# Nanobody substitutions against a Deinococcus SCP domain-containing protein

The target was an SCP domain-containing protein from Deinococcus.

Target sequence: MTPTRVRLPLRPLVTGLLAAALGSAALAGGGTAPLNTAPQTTAPFGCRPGYVRPDFRALTAQLTQARALWARQRPASYTYDVNQIAAPVLFPGTRVTVSGGRVTRTTLAPGQEGTVNPALSARTMDARFNEMAATLKAQAKAPCPIVRQSFDPAYGYPTRFASGLGDEGIMDGFGEWTISNFTVN

Starting nanobody, numbered sequentially rather than by an antibody scheme: QVQLQESGGGLVQPGGSLRLSCAASGFTFSDYHMSWVRQAPGEGREWVSYISQGFGLTYYADSVKGRFTIARDNVKNTLYLLMDSLKSDDTAVYYCARVVNGEVRIFEESAVDVWGQGTQVTVSS

Predicted starting complex, target first:
């Protein structure tokens, strides 16, 4: 009997709570945001008051550690499912098979409908690590970056990644993907 | 059977606050992106807010940004909308909405495959 592995979610991710901190400064109109307090986080894109910038040194260290674990544990062949949003588009869940360091197959995951987009889904885990590293580098220069990541503790492969522009007014330009059903072949 | 059940609506004065809840049953709540959509009297539906299944990333319509907060509790299978600084323009029926798992544009009605029955929010002076 498998014990309930209750790790992840003691609380809903606090992302929602941070959103509440921003007053209606964006278009409240009556307008009393100080006009010349330098390049403030709320000017064109609006980092809200209380926004906390991600610690990119810590994120990069986490990624490097996970990648080292993956290098030690990686199987020669594996399969995984990926669910991906590149707002405003949600893509169908896709099953990816990797063998010999190459993607050898992409298909719809079970129960999914739509069209596989290999340009987005056809990735080895090494390719995903490379893209995550590039994204961390780019986001470290953004005014209000949103970046989150998590990794499998046994194998090191990324299980979730999210990145976006740092204001709440942009519906395009954020992405999130999750990996499930990792299977060694 | 798949169900979404909203609660927490009511009558409130301008500047007031309300917390809406949406109890989900009949499906694996944590596997789905969720949204709130509202409909004012005589109007079409207006998307209000969205929360992702993964990290719980949130997005808001400009009309509510900074005043409303979406949240989810995947242990209790409950979606929330915390509404602060309410205005008369916020008067509407508020619907909890499940976003399809499949190819779709997420800020449209066609993205919703399960609707709740709605809860009335009335902001009156």
């Amino acid at each position: 009997m498998t014990p309930t592995r209750v790790r992840l979610p003691l609380r809903p991710l606090v992302t929602g709570l941070l959103a509440a901190a921003l007053g209606s400064a964006a278009l409240a109109g009556g307008g009393t945001a100080p006009l010349n307090t330098a390049p403030q986080t709320t000017a064109p894109f609006g980092c809200r008051p209380g926004y906390v910038r991600p610690d990119f040194r810590a994120l990069t260290a986490q990624l490097t550690q996970a990648r080292a674990l993956w290098a030690r544990q990686r199987p020669a062949s594996y399969t995984y499912d990926v669910n991906q949003i590149a707002a405003p588009v949600l893509f169908p869940g896709t099953r990816v098979t990797v063998s010999g360091g190459r993607v050898t197959r992409t298909t719809l995951a079970p129960g999914q409908e739509g069209t596989v987009n290999p340009a987005l889904s056809a990735r080895t885990m090494d390719a995903r690590f490379n893209e995550m590293a590039a994204t961390l580098k780019a986001q470290a220069k953004a005014p209000c970056p949103i970046v989150r990541q998590s990794f499998d503790p046994a194998y090191g492969y990324p299980t979730r990644f999210a990145s976006g522009l740092g204001d709440e007014g942009i519906m395009d330009g954020f992405g999130e993907w999750t990996i499930s059903n990792f299977t060694v072949n | 059977q798949v169900q979404l059940q909203e609660s927490g609506g009511g009558l409130v004065q301008p500047g007031g606050s309300l917390r809406l809840s949406c109890a989900a049953s009949g499906f694996t709540f944590s596997d789905y992106h969720m949204s709130w959509v509202r409909q004012a009297p005589g109007e079409g539906r207006e998307w209000v807010s969205y929360i992702s299944q993964g990290f719980g990333l949130t997005y808001y319509a400009d009309s509510v940004k900074g005043r409303f907060t979406i949240a989810r509790d995947n242990v209790k299978n409950t979606l929330y909308l915390l509404m602060d600084s309410l205005k008369s323009d916020d008067t509407a029926v508020y619907y909890c909405a499940r976003v399809v798992n499949g190819e779709v544009r997420i800020f449209e009605e066609s993205a919703v495959d399960v609707w709740g029955q709605g809860t009335q929010v009335t902001v009156s002076s």

All structures and effects on binding were computed predictions, not measurements.

## The middle of CDR3

The first mutant carried p.Glu103Asp in CDR3. The starting nanobody could not be placed reliably on the target, so Glu103 had no assignable contacts. The predicted interaction with the target suffered. The mutant, with the same charge on a shorter side chain, could not be placed either, leaving no structural explanation. The starting sequence remained the working design.

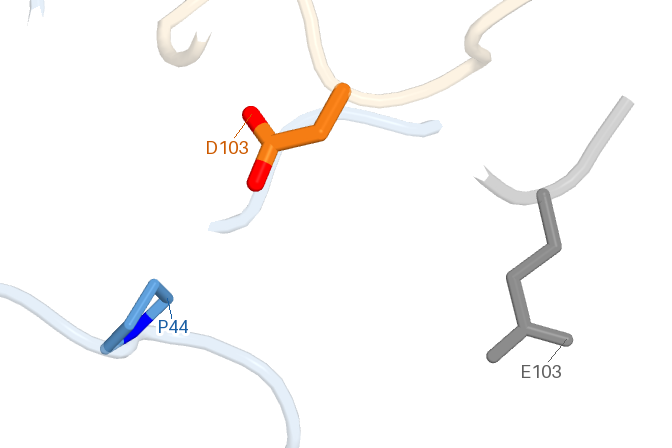
The p.Glu103Asp substitution near target Pro44, with the old side chain in gray, the new one in orange and the target residue in blue. In every panel, a dashed line is a polar contact in that particular model; a bond that most other predictions lack is treated as absent in the text.

Next came p.Gly102Lys, at the adjacent CDR3 position, whose contacts were likewise unknown. Its predicted effect was stronger binding, and it was carried into the working design. The nanobody now took a defined pose, with its Lys102 packed against target Glu113 in a salt bridge. A long, positive side chain probably helped locate the loop by reaching this acidic residue.

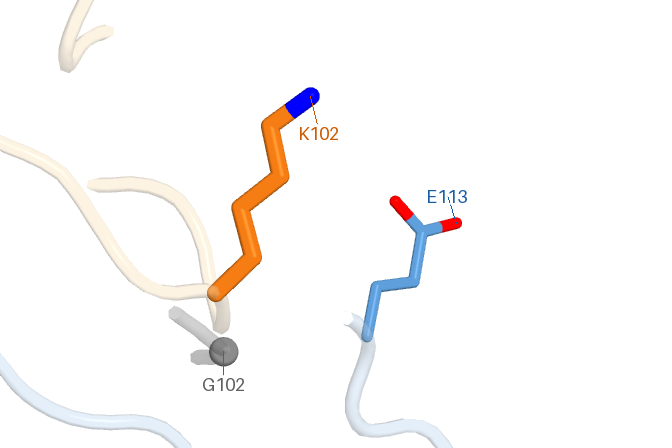
The p.Gly102Lys substitution beside target Glu113.

## CDR2 and CDR3 across the target's strands and loops

In p.Leu57Met + p.Phe107Tyr, the CDR2 leucine had rested on target Phe174 and Glu176, and the CDR3 phenylalanine on target Pro88 and Met171. This mutant was predicted to outperform the working design by a wide margin, and both substitutions were kept.

Binder Met57 lay against target Ala162 and Phe174, while binder Tyr107 retained only the Pro88 contact. The pose shifted, bringing binder Tyr50 onto target Phe174 and binder Asn101 to target Asn83 and the Gln84 backbone, although binder His33 and Tyr59 lost contacts. Flexible methionine may have fitted the strand surface better than branched leucine, but the gain could not be assigned to either substitution alone.

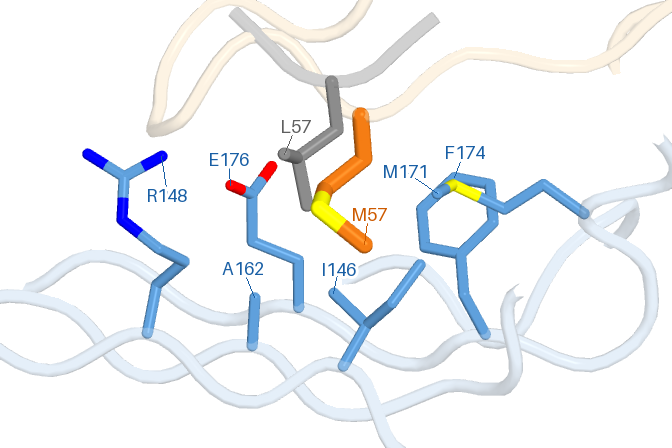
The p.Leu57Met substitution among target Ile146, Ala162, Phe174 and Glu176.

The p.Tyr50Asn substitution replaced a CDR2 ring that lay against target Ile85 and Phe174. The modelled interaction suffered badly, and Tyr50 was retained. No reliable pose remained. A small, polar asparagine presumably could not cover these two hydrophobic residues as the aromatic ring had.

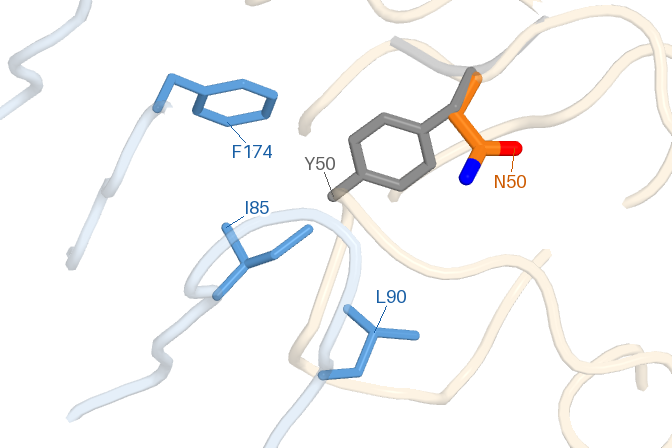
The p.Tyr50Asn substitution with target Ile85, Leu90 and Phe174.

Two CDR2 positions changed in p.Gly54Leu + p.Tyr59Phe. Gly54 had made a backbone hydrogen bond to target Arg160, and Tyr59 had touched target Ala87 and Phe174. The expected effect was weaker binding, so neither was kept.

Binder Leu54 met target Thr178, and binder Phe59 added target Met171 to the tyrosine's contacts. Other packing appeared as the pose moved, but binder Tyr50 left target Phe174, and binder Ser52 and Gln53 lost hydrogen bonds to target Glu176 and Thr178. Bulk at position 54 may have displaced the loop, though its effect was not isolated.

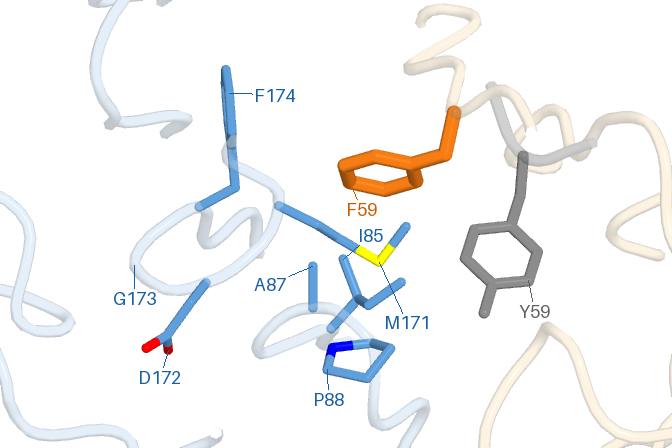
The p.Tyr59Phe substitution near target Ala87, Met171 and Phe174.

In CDR3, p.Val100Ile enlarged a residue that only grazed target Leu90. The mutant roughly matched the working design in predicted binding and was not adopted. Isoleucine made the same marginal contact, suggesting that its extra carbon found little to bury against.

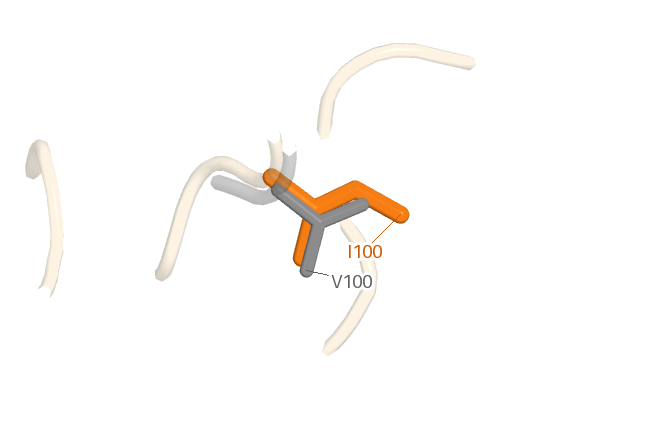
The p.Val100Ile substitution, with no target residue near enough to draw.

The p.Gly54Tyr + p.Arg105Val mutant altered the CDR2 glycine bonded to target Arg160 and a CDR3 arginine lying along target Pro88 and Val89. Its computed interaction suffered greatly, and the pair was dropped.

Binder Tyr54 leaned on target Thr178, while binder Val105 reached only target Pro88. In the altered pose, binder Tyr50 again left target Phe174, and binder Gln53 and Phe55 lost hydrogen bonds to the target strand. Crowding at position 54, reduced reach at 105, or both could have been responsible.

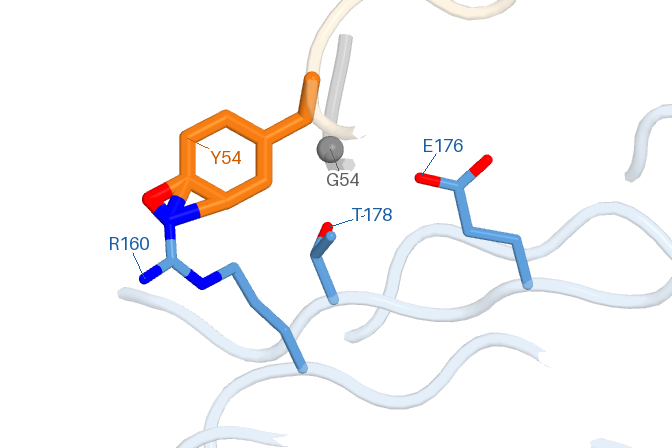
The p.Gly54Tyr substitution with target Arg160, Glu176 and Thr178.

With p.Tyr107Asn, a CDR3 ring resting on target Pro88 became a small amide. Binding was predicted to weaken, so Tyr107 stayed. The asparagine only brushed target Thr4, Arg5 and Pro88, and binder Asn101 lost packing and hydrogen bonds as the nanobody moved. Aromatic rings stack well on proline, and asparagine was probably too small to substitute.

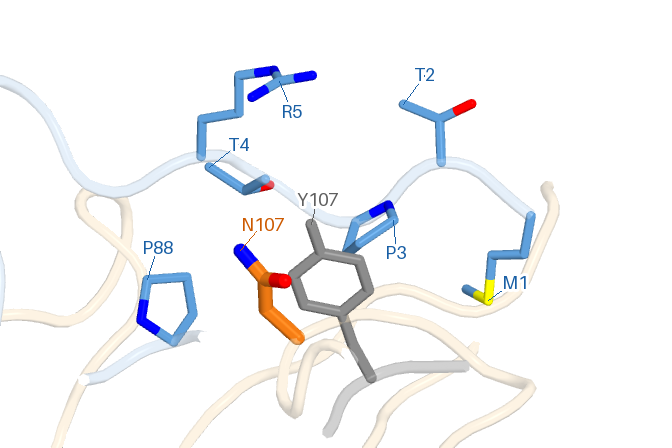
The p.Tyr107Asn substitution near target Thr4, Arg5 and Pro88.

## Around target Leu90 and Glu176

The p.Val99Leu substitution lengthened a CDR3 residue that had scarcely reached target Leu90. This mutant outperformed the working design in predicted binding and replaced it.

Binder Leu99 now packed against target Leu90, probably because the longer side chain closed a hydrophobic gap. The pose adjusted so that binder His33 also touched that leucine and hydrogen-bonded to target Asn83, while the backbone of binder Gly54 bonded to target Glu176. Binder Asn101 gave up its packing on target Asn83 and its bonds to the target backbone.

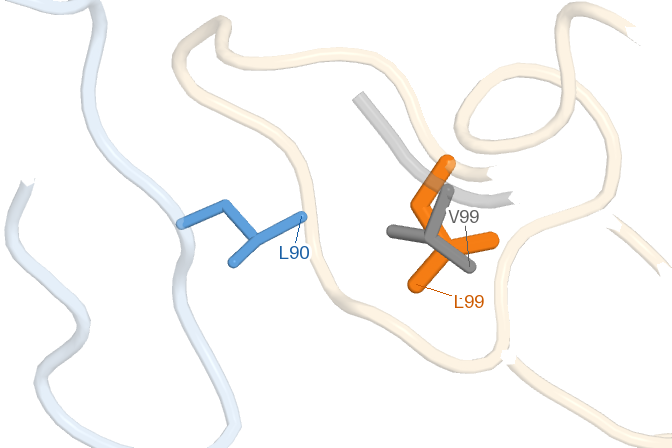
The p.Val99Leu substitution beside target Leu90.

In p.Gly56Phe + p.Ile106Phe, the CDR2 glycine had lightly touched target Glu176. The CDR3 isoleucine had packed against target Pro88 and Leu90, with a main-chain hydrogen bond to the proline. The predicted interaction suffered severely, and neither substitution was retained.

Binder Phe56 found no stable partner. Binder Phe106 kept the isoleucine's contacts and added target Ile85 and Met171, but binder Tyr50 and Tyr59 slipped off target Phe174 and Pro88, respectively. Either new ring may have forced this shift, so extra contacts at one position were a poor guide to the whole.

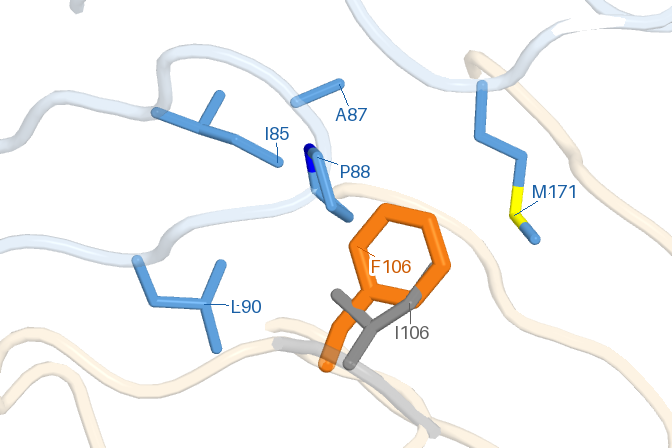
The p.Ile106Phe substitution among target Ile85, Pro88, Leu90 and Met171.

The p.Ser52Pro mutant changed a CDR2 serine that hydrogen-bonded to target Glu176. The computed effect was much weaker binding, and Ser52 was kept. Proline made no lasting target contact, and the rearranged pose, despite some new contacts, lost others made by binder His33, Tyr50 and Gln53. Proline cannot donate a hydrogen bond and restricts the backbone, and both properties plausibly mattered.

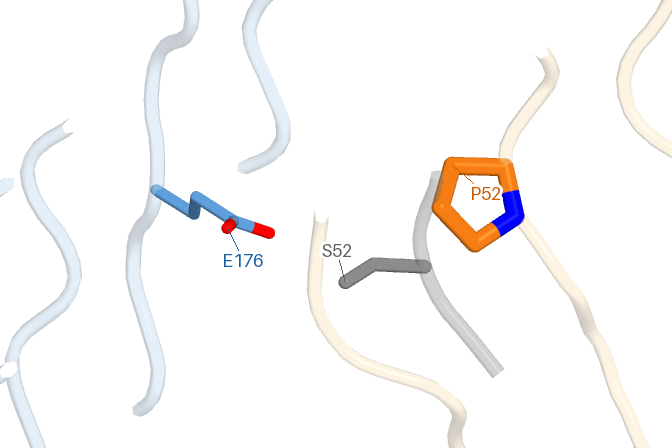
The p.Ser52Pro substitution beside target Glu176.

## Around target Arg160, Asn83 and Glu113

Before p.Phe55His + p.Lys102Phe, the CDR2 phenylalanine lay against target Arg148, Gln149, Arg160 and Phe161, with its backbone bonded to target Glu176. The CDR3 lysine by now only skimmed target Leu90, Phe91, Pro92 and Glu113. The mutant fell far short of the working design in predicted binding and was set aside.

Binder Phe102 packed against target Glu113, but binder His55 kept just a glancing contact with target Arg160. The pose moved, and binder His33, Tyr50 and Gly54 lost contacts. Lost packing at position 55 was a plausible cause, though Phe102 may have contributed.

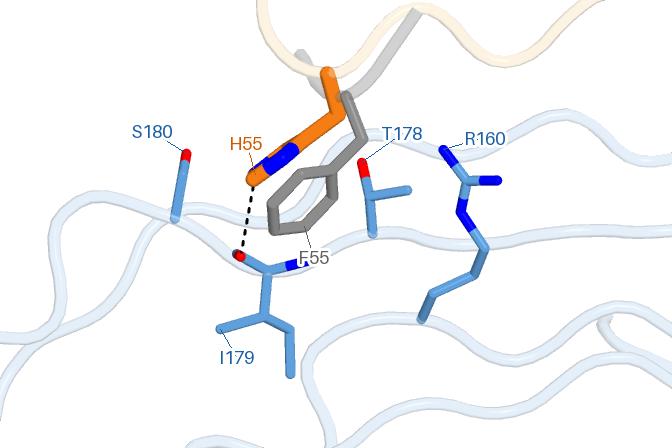
The p.Phe55His substitution near target Arg160, Thr178, Ile179 and Ser180.

In CDR3, p.Asn101Val replaced an amide that hydrogen-bonded to target Asn83. The modelled interaction suffered, so Asn101 remained. Valine sat against target Gln112 in a shifted pose. Its side chain cannot form hydrogen bonds, and the new packing apparently did not compensate.

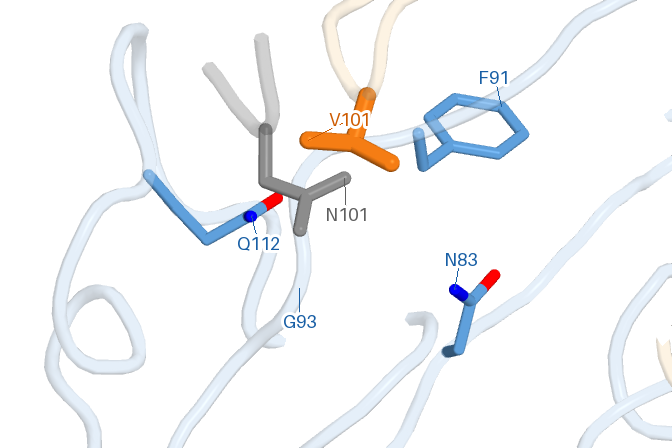
The p.Asn101Val substitution with target Asn83, Phe91, Gly93 and Gln112.

The single substitution p.Phe55Gln returned to the CDR2 ring lying on target Arg148, Gln149, Arg160 and Phe161. Binding was predicted to become much weaker, and the working design was unchanged. Glutamine hardly reached target Arg160, and binder His33, Tyr50 and Gly54 again lost contacts as the pose moved. With no second substitution involved, this suggested that the broad phenyl ring, well suited to lying against arginine and aromatic side chains, anchored CDR2.

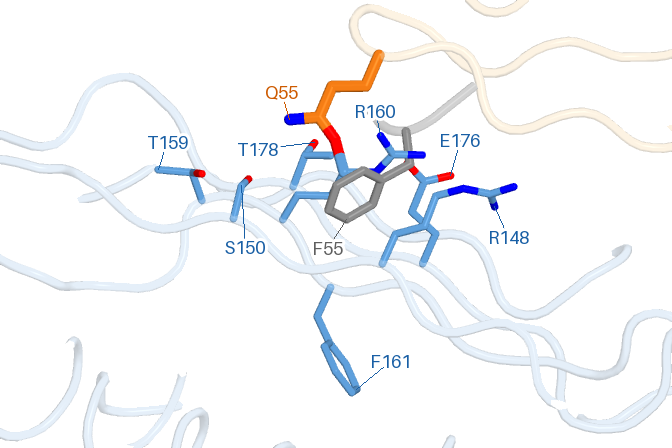
The p.Phe55Gln substitution among target Arg148, Arg160, Phe161 and Glu176.

The p.Gly54Ser + p.Phe55Leu mutant changed that same ring and the preceding glycine, whose backbone bonded to target Arg160 and Glu176. It greatly underperformed the working design in computed binding and was not kept.

Binder Ser54 retained the bond to target Glu176 but only packed against Arg160. Binder Leu55 touched target Arg148, Arg160, Phe161, Ala162 and Glu176, and its backbone bond moved to Arg148. The pose shifted, and binder His33 lost its bond to target Asn83. With so much packing preserved, the contacts did not fully explain the size of the drop.

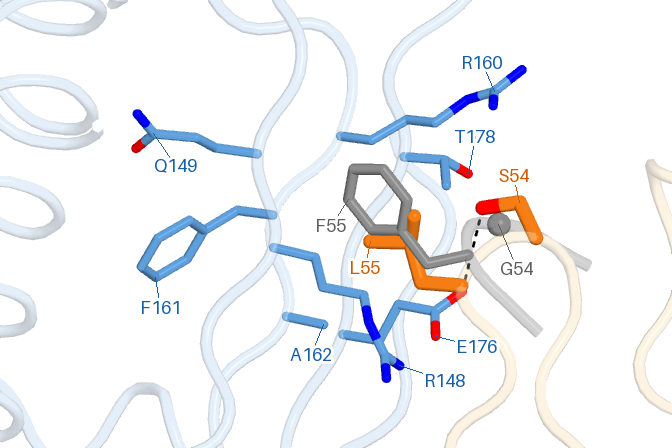
The p.Gly54Ser + p.Phe55Leu substitutions with target Arg148, Arg160, Phe161 and Glu176.

## CDR3 at target Pro88

The p.Ile106Val substitution trimmed a side chain lying on target Pro88 and Leu90. The predicted interaction was essentially unaffected, and Ile106 stayed. Valine preserved both contacts and the main-chain bond to target Pro88, which probably explained the tolerance, although binder His33 and Gly54 lost hydrogen bonds.

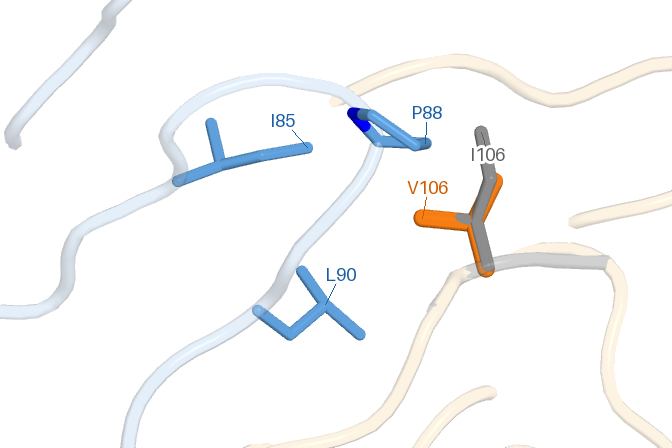
The p.Ile106Val substitution beside target Ile85, Pro88 and Leu90.

## CDR2 along target Met171 to Thr178

In p.Thr58Met, the original CDR2 threonine had only faint contact with target Met171 and Phe174. The expected effect was much weaker binding, so Thr58 was retained. Methionine found no consistent partner, and binder Tyr59 left target Pro88 as the pose changed. Direct contacts explained little here; the β-branched threonine may have supported the nanobody's local strand conformation.

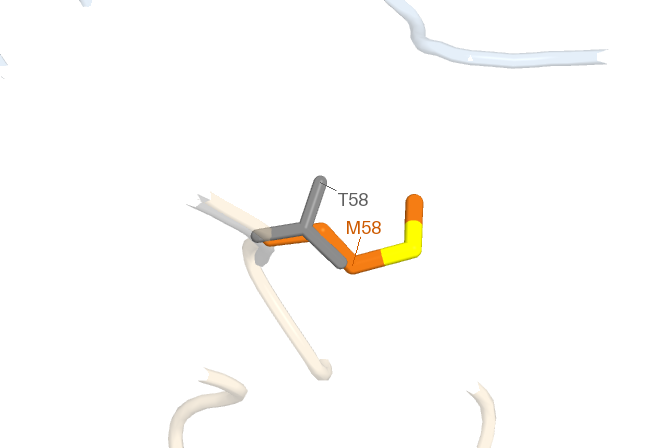
The p.Thr58Met substitution, with no target residue within drawing range.

The p.Gln53Asp mutant altered a CDR2 glutamine that packed against target Asn83 and hydrogen-bonded to both it and target Thr178. It underperformed the working design in predicted binding and was not adopted. The shorter aspartate lost those bonds and placed a negative charge near target Glu176. Repulsion probably contributed to the shifted pose, in which binder His33 and Gly54 also lost hydrogen bonds.

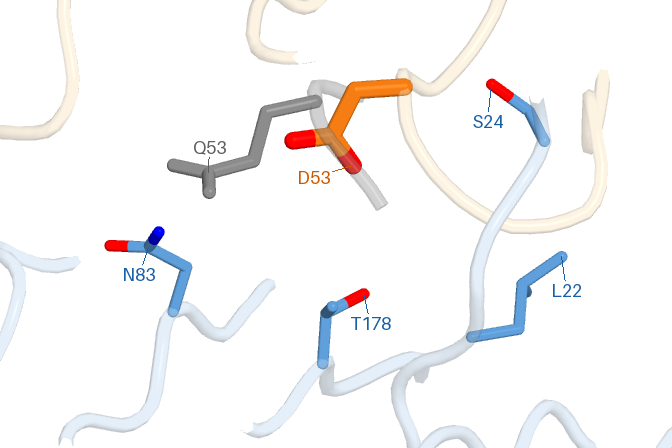
The p.Gln53Asp substitution near target Asn83 and Thr178.

## The whole interface

The best design carried p.Leu57Met + p.Val99Leu + p.Gly102Lys + p.Phe107Tyr. It had a confidently modelled interface and was predicted to bind far better than the starting nanobody.

Final sequence: QVQLQESGGGLVQPGGSLRLSCAASGFTFSDYHMSWVRQAPGEGREWVSYISQGFGMTYYADSVKGRFTIARDNVKNTLYLLMDSLKSDDTAVYYCARLVNKEVRIYEESAVDVWGQGTQVTVSS

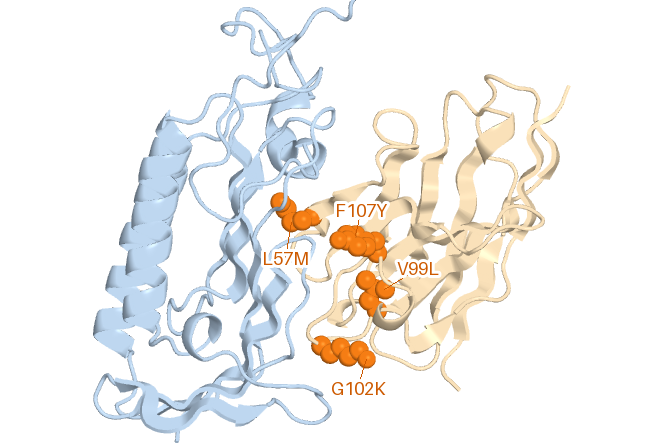
The final complex, with the target in pale blue, the binder in pale orange and side chains that differ from the start as orange spheres.

The predictions favored a CDR2 fitted closely to the target's strands and nearby loops. It needed two aromatic anchors: binder Tyr50 on target Ile85 and Phe174, and binder Phe55 against target Arg148, Gln149, Arg160 and Phe161. Between them, the binder's neutral, polar Ser52 and Gln53 and its Gly54 backbone supplied hydrogen bonds to target Asn83, Arg160, Glu176 and Thr178. Binder Met57 covered hydrophobic target Ile146, Ala162 and Phe174, while binder Tyr59 and Tyr60 met target Met171.

In CDR3, the predictions favored main-chain pairing of binder Val104 and Ile106 with target Leu90 and Pro88, surrounded by hydrophobic packing. That meant leucine at binder position 99, isoleucine or valine at 106 and an aromatic ring at 107, plus an amide at 101 to bond with target Asn83. Binder Lys102 helped establish a pose, although its salt bridge did not persist.

The predictions disfavored small or polar replacements for the binder's rings at 50, 55 and 107, as well as proline at 52, an acid at 53, methionine at 58 and valine at 101. Every mutant that replaced binder Gly54 or Gly56 also ranked lower, though always alongside another substitution. Added contacts generally did not help when they came at the cost of CDR2's existing packing and hydrogen bonds.